Substitutions in a minibinder against a Streptomyces DUF3024 protein

The target was a DUF3024 domain-containing protein from Streptomyces.

Target sequence: MKATQATRPSAATKPVRWAADTVATMREGARLRLDYSAQSLWRVDRVIDEIRRDGAPYAAVESVLRGFGAYAGEVVVRHSGAEWWETGGEHWLRTPDGRLWDPIEEARRCYAGDGSLRLLCREATR

Starting minibinder sequence: MAEIIVEIAKELYEELVENPVDPETFHIYARIFIALLELVEDDDEGRREANRLSFKMYQAWRKMKRRERRRR

The two are predicted to dock like this:
């Protein structure tokens, strides 16, 4: 009688908005142009590394990191035809070959000193 | 309604800029700030402003840290 608790993945729209917000904020607040190219991810990686080196508390940059991860995910979408999916509030990419990617968590790993959005994009679009 | 939440978030940010605080107090304000911003997630104007304020929060932290280094 208990209802099935399995959550079916569904198409997600929030990461696209988060990426767009990030593009606007970086242009206005950091004079950084993000053009959705794979090459722009070198600069994103460097910005996250600067945030880490500054010692900024995670709470102050959590939303910024989410934005960078969503942006990198959009780069993957545009270069591979990947799709955003959402399950229980978590957002993932599925590339056409069926692999799953979590660029938002990768941005958090970059903040921890262990990760790269550029390399994730290269692997996801291979 | 999102306008009121964004206004509260702006006041929180302005308090941090006007009153230099220790890192522990900054963390508390930052957590409150994030909670407020989540409340405007579904409002396009509020969300865009919240994103701007989040980056300004980081810039305020950076400014505070630079002032401490220059005074030493």

All structures and binding outcomes described here were computed predictions, not measurements.

The starting design served as the initial reference, and the first variant made two substitutions in its helix 3, R47M and N51Q. R47 had formed a salt bridge with target D21 while lying against the like-charged target R17, and N51 had touched D21 and hydrogen-bonded to target T25. Predicted affinity fell sharply, and the binder could not be placed reliably. Methionine cannot form a salt bridge and glutamine holds its amide farther out, so either change may have been responsible.

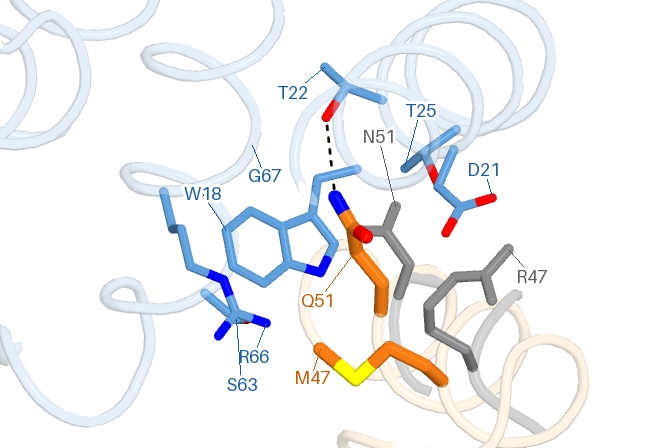
Binder substitutions R47M and N51Q, with old side chains in gray, new ones in orange, and target residues including W18, D21 and T25 in blue. Dashes in these pictures mark polar contacts in a single prediction; only those that persist from model to model count as bonds in the text.

Next, A30G removed a methyl group from helix 2, where the alanine had rested against target A59 and A60. The substitution was predicted to be neutral and was not kept. Glycine only grazed those alanines, and binder F55 lost contact with target G29. New contacts from binder R31, I34 and E41 to target A59, E62 and K14, respectively, may have compensated.

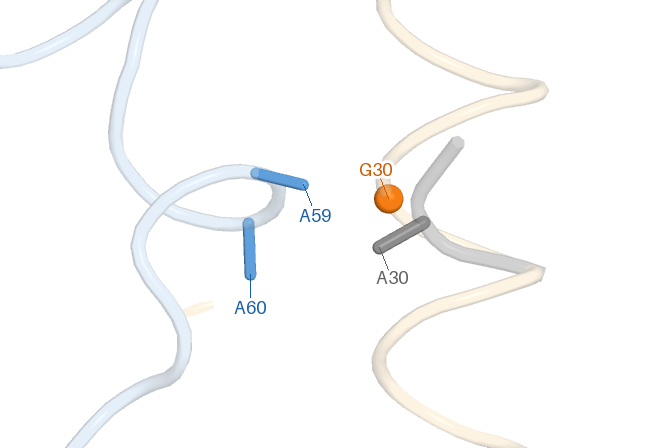
Binder substitution A30G beside target A59 and A60.

R47F and R48M together replaced adjacent helix 3 arginines with hydrophobic residues. Both arginines had met target D21, R47 through its salt bridge and R48 through packing. This variant badly underperformed the reference in silico, and its binding mode was uncertain. Two nonpolar side chains were probably poor partners for a carboxylate, although their separate effects were unknown.

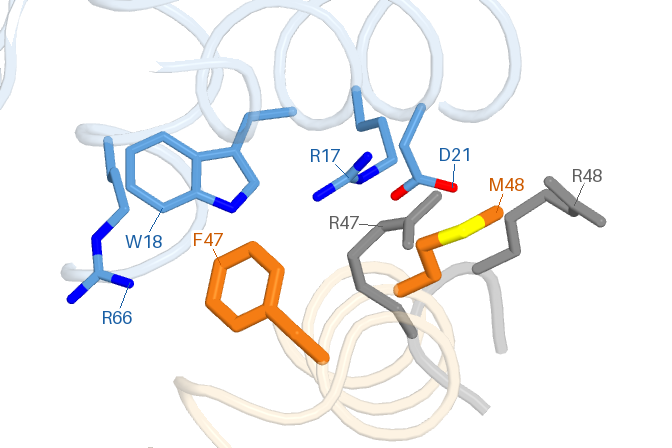
Binder substitutions R47F and R48M with target R17, W18, D21 and R66.

Another helix 3 pair, R48A and R62K, changed the arginine lying against target D21 and the one that packed and formed a salt bridge with target D54. Predicted affinity rose, and this variant became the reference. A48 and K62 scarcely reached their respective aspartates, while binder N51 gained a hydrogen bond to the D21 backbone. Binder I34 and E41 lost their packing against target A59 and W18. Smaller side chains may have let the helix settle differently, but the contacts did not clearly explain the gain or assign it to either substitution.

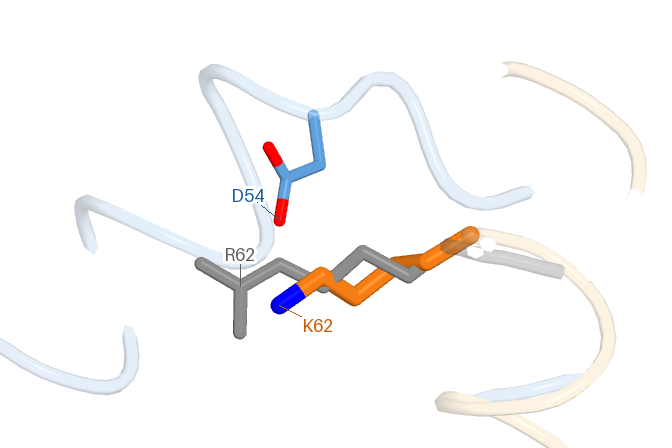
Binder substitution R62K near target D54.

On that background came W61F and K62L, in helix 3. W61 had covered target D54 and the adjoining loop of G55, A56 and P57, whereas K62 had only brushed D54. The pair was predicted to be strongly deleterious, and no dependable complex emerged. Phenylalanine offers less surface than tryptophan and lacks its hydrogen-bond donor, while leucine removes a positive charge near an acidic residue. Either loss could have mattered.

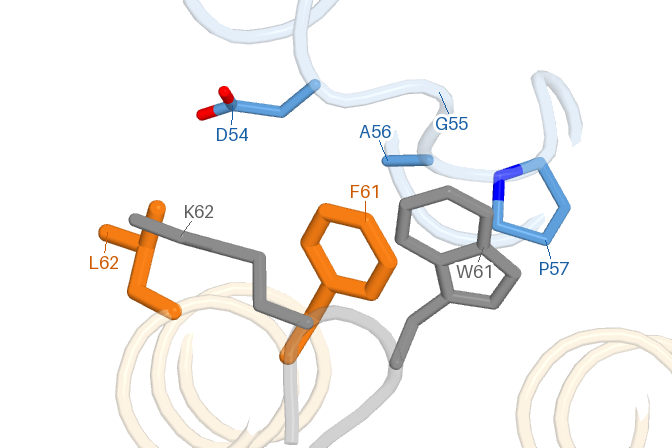
Binder substitutions W61F and K62L with target D54, G55, A56 and P57.

F55W enlarged an aromatic residue in the middle of helix 3, where phenylalanine had sat among target T25, M26, G29, A30 and V64. The variant outperformed the reference in silico and replaced it. Tryptophan kept all those contacts, reached target V47 and hydrogen-bonded to the backbone of G29. This largely nonpolar pocket apparently had room for a larger ring, along with a backbone carbonyl that an indole NH could satisfy.

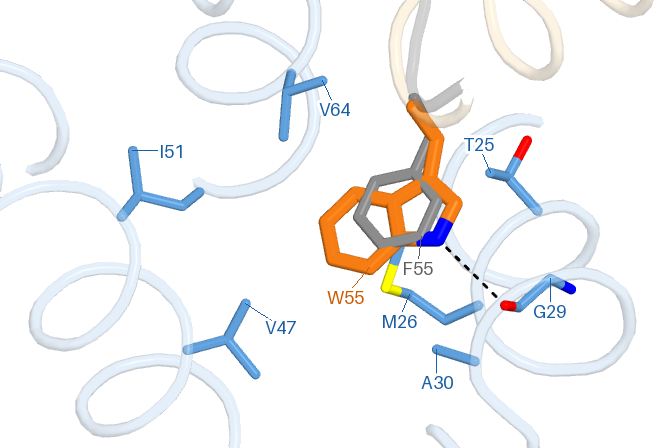
Binder substitution F55W among target T25, M26, G29, A30, V47, I51 and V64.

The next variant combined R52A and Y58D, again in helix 3. R52 had made only glancing contact with target T25 and E28, while Y58 had packed against target I51, D54, A56 and V61 and hydrogen-bonded to D54. The result was expected to be a much weaker binder, with no well-defined position on the target. Aspartate would remove the aromatic packing and bring a negative charge close to D54, a plausible cause, though R52A may have contributed.

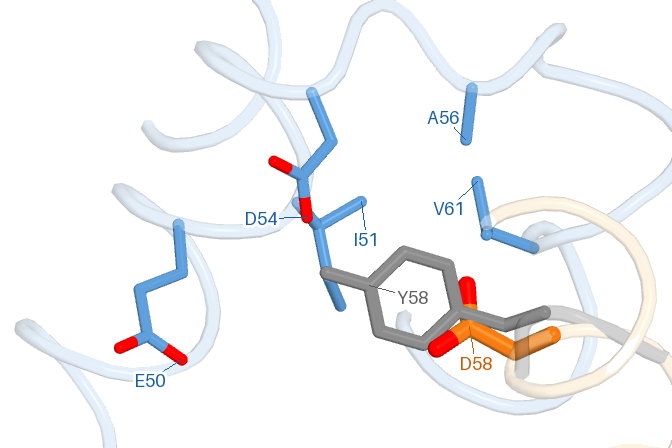
Binder substitution Y58D, with the variant laid onto the earlier design's pose, near target E50, I51, D54, A56 and V61.

L37M altered a helix 2 leucine that had no consistent contact with the target. Predicted affinity was essentially unchanged, so leucine stayed. Methionine reached target S63, and binder I34 and E41 picked up packing against target E62 and W18, but binder D42 lost a salt bridge to target K14. These changes may have offset one another, and a methionine against a small polar serine probably offered little.

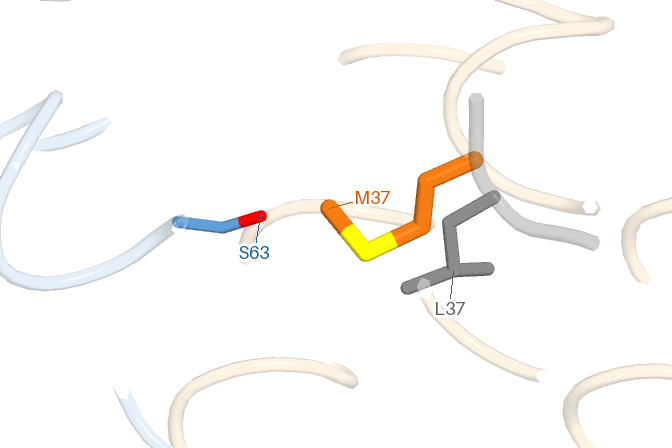
Binder substitution L37M next to target S63.

H27D in helix 2 was then paired with N51H in helix 3. H27 had skimmed target P57 and A59, and N51 had lain against target D21 with a hydrogen bond to target T25. The combination was predicted to improve binding, and both substitutions entered the reference. D27 packed against P57, while H51 retained the T25 hydrogen bond and spread across target D21, T22 and T25. Binder I34 and E41 also gained packing against target E62 and W18. An imidazole can add surface while preserving a polar contact, which may have helped, but its share could not be separated from that of D27.

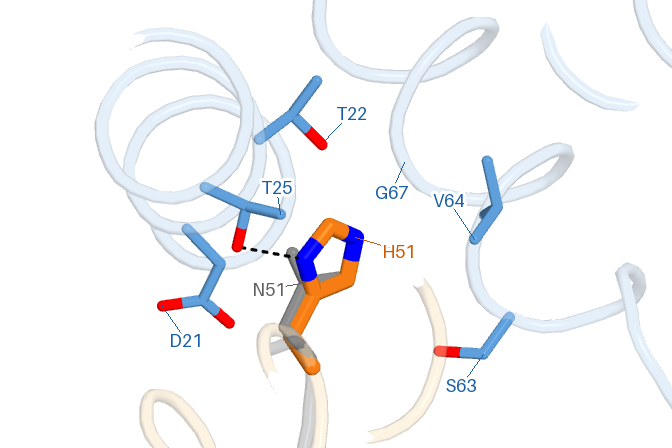
Binder substitution N51H with target residues including D21, T22 and T25.

I34V shortened a helix 2 side chain that had touched target A59 and E62. With it, E41R reversed the charge of a loop residue that had packed and hydrogen-bonded with target W18 and formed a salt bridge with target R66. Predicted affinity dropped steeply. V34 retained only A59, R41 found no stable partner, and binder F26 came away from target P57. Repulsion from R66 and loss of the W18 contacts seemed a likely explanation, though the smaller valine could also have been costly.

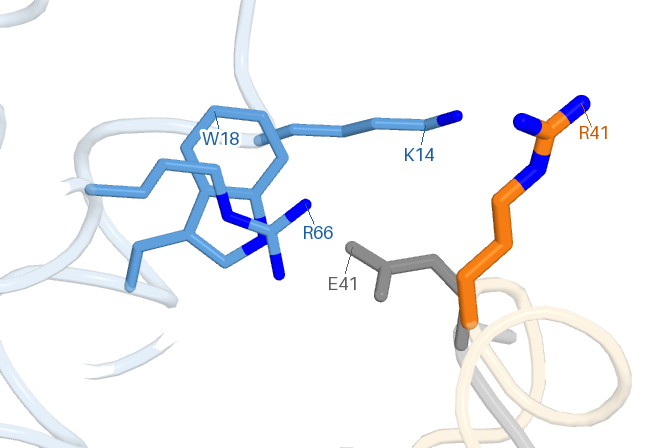
Binder substitution E41R with target K14, W18 and R66.

P23E and F26L both lay in helix 2, where P23 had made no lasting target contact and F26 had leaned on target P57. Together they were predicted to impair binding severely. L26 still met P57, E23 just reached it, and binder K62 gained packing against target D54. However, binder D27 left P57, binder Y58 stopped packing against D54, and binder W61 lost a hydrogen bond to the D54 backbone. The disturbance thus appeared to extend into helix 3.

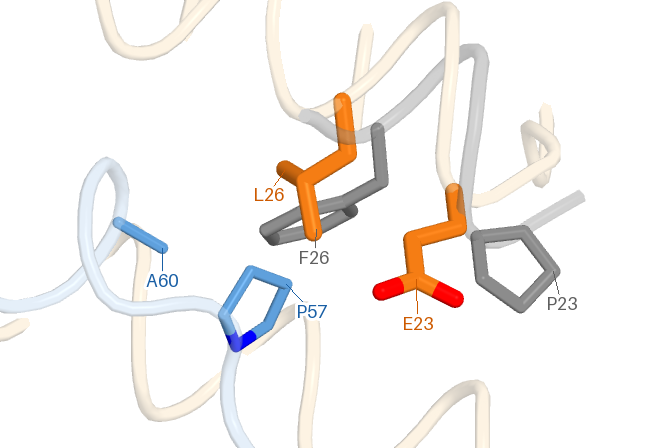
Binder substitutions P23E and F26L near target P57 and A60.

F26L was then made alone, replacing the ring against target P57 with a branched aliphatic side chain. It too underperformed by a wide margin in silico, so the loss did not require P23E. Leucine still touched P57, but the same contacts of binder D27, Y58 and W61 disappeared, despite new packing of binder E41 and K62 against target K14 and D54. The flat phenyl ring may have seated the proline in a way that aligned the neighboring target residues with helix 3.

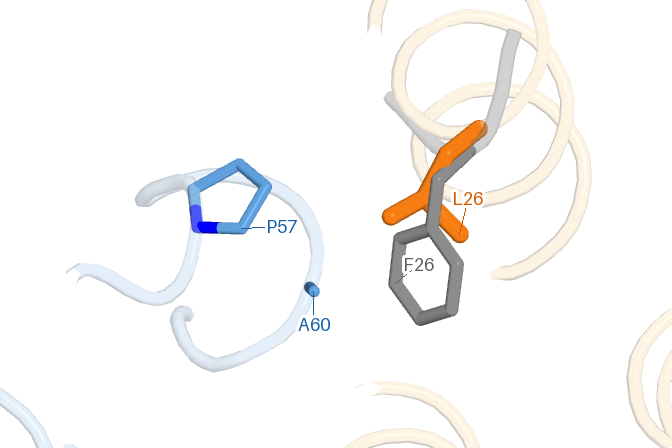
Binder substitution F26L near target P57 and A60.

F26M put a flexible side chain at the same contact with target P57. It came with S54Q in helix 3, where serine had been at the edge of contact with target A60, S63 and V64. This variant was expected to be a weaker binder than the reference. Q54 packed against target A60, V61, S63 and V64 and hydrogen-bonded to the target backbone at A59, S63 and V64, whereas M26 merely grazed A60. The contacts of binder D27, Y58 and W61 were lost as before. Whatever the glutamine contributed, it apparently did not make up for the missing ring.

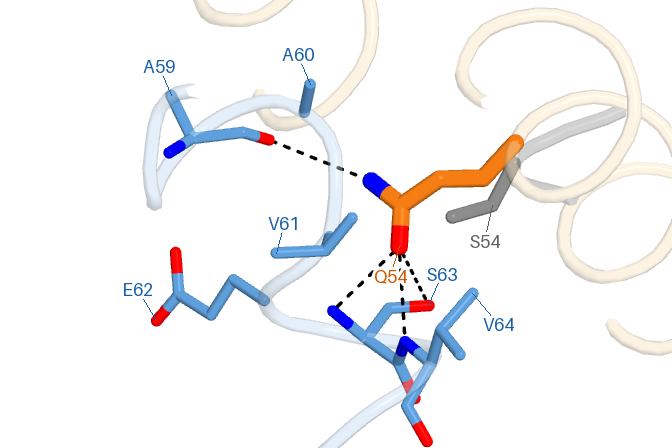
Binder substitution S54Q alongside target residues A59 through V64.

P23E was next combined with L37M, both in helix 2. In this reference P23 had no regular partner and L37 lightly touched target S63. Predicted affinity held about level, and neither substitution was adopted. E23 stayed clear of the target, and M37 remained marginal at S63. Binder K62 gained packing against target D54, while binder F26 and D27 lost theirs against target P57. Losing those P57 contacts therefore seemed insufficient to explain the position 26 results, which pointed more toward the changes at binder Y58 and W61.

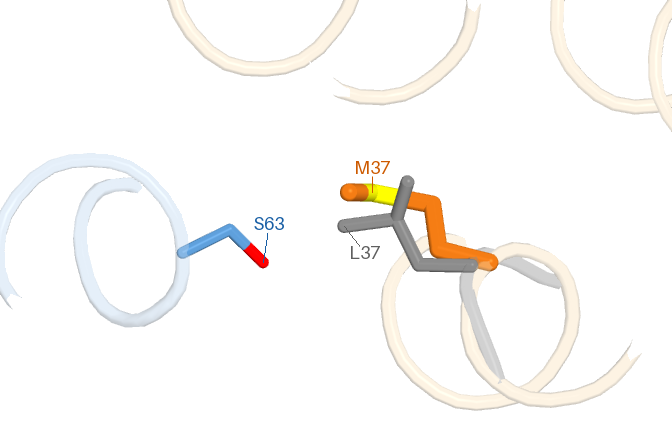
Binder substitution L37M beside target S63.

A30G was tried again in the current reference, where the helix 2 alanine still rested on target A59 and A60. This time it was predicted to be deleterious. Glycine kept only a faint contact with A59, binder F26 lost target P57, and none of the earlier compensating contacts appeared. Glycine removes packing surface and tends to destabilize helices, a cost that the starting design may have absorbed more easily.

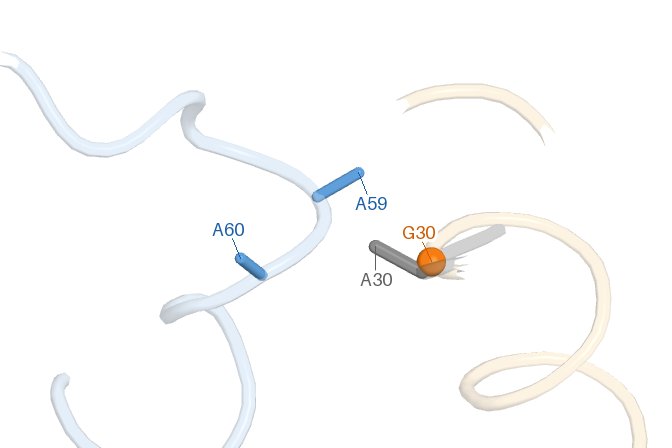
Binder substitution A30G facing target A59 and A60.

Another variant joined F26L with R52L. F26 had packed against target P57, and R52, in helix 3, by now formed a salt bridge with target E28. Predicted affinity fell, and the reference stood. L52 packed against target T25 and E28 and hydrogen-bonded through its backbone to T25, and binder K62 gained a salt bridge with target D54. L26 had no persistent contact, and the familiar losses at binder D27, Y58 and W61 recurred. The decline was smaller than with F26L alone, suggesting partial compensation by R52L.

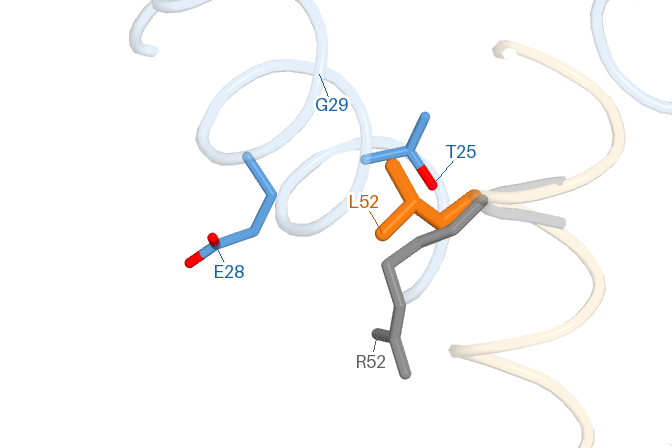
Binder substitution R52L with target T25, E28 and G29.

P23E was also made by itself, at the helix 2 proline that lacked a steady target partner. It was predicted to be neutral and was not retained. Glutamate likewise made no sustained contact, and binder I34 and E41 lost packing against target E62 and W18 without evident cost. Position 23 probably lay too far out to matter much.

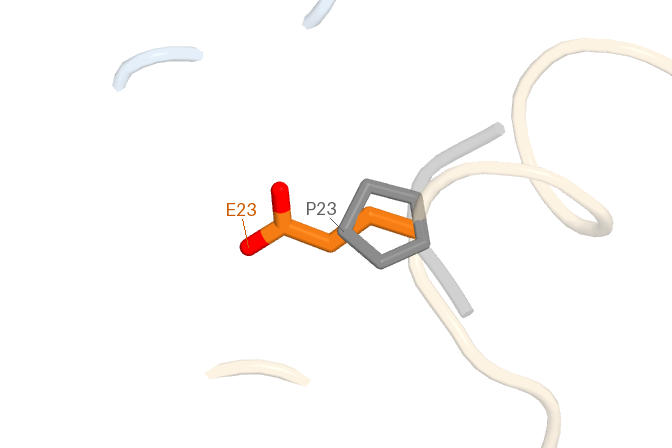
Binder substitution P23E, with no target residue close enough to be drawn.

The best design overall carried H27D, R48A, N51H, F55W and R62K. It was expected to be a much stronger binder than the starting design, and its interface was predicted with confidence.

Its sequence was: MAEIIVEIAKELYEELVENPVDPETFDIYARIFIALLELVEDDDEGRAEAHRLSWKMYQAWKKMKRRERRRR

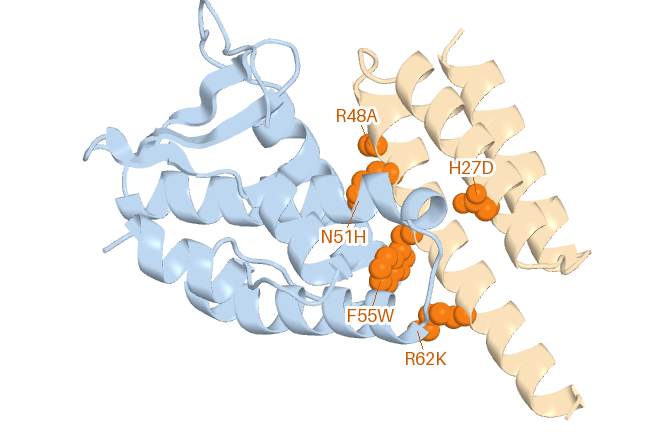
The whole final complex, with the target in pale blue, the binder in pale orange and the side chains that differ from the start as orange spheres.

Against this target, the predictions favored a row of aromatic side chains along binder helix 3. The clearest gain came from tryptophan at 55, which reached target V47 and hydrogen-bonded to the target G29 backbone. Binder Y58 and W61 combined packing with hydrogen bonds around target D54 and its loop, and binder H51 did the same at target T25. On helix 2, the predictions favored phenylalanine at 26 against target P57 and alanine at 30 against target A59 and A60, with binder D27 and I34 packing alongside. Complementary charges bordered this core, pairing binder E41, R47, R52 and K62 with target R66, D21, E28 and E50, respectively, while alanine sufficed at binder position 48.

The predictions argued against leucine at binder position 26 and, in the improved background, glycine at 30. With less certainty, because the substitutions came in pairs, they also argued against methionine at 26, a positive charge at 41, a hydrophobic residue at 47, an acid at 58 and a smaller ring at 61. Added contacts alone did not ensure higher predicted affinity, and the favored designs were those that kept both the aromatic packing and the flanking salt bridges at binder positions 41 and 47.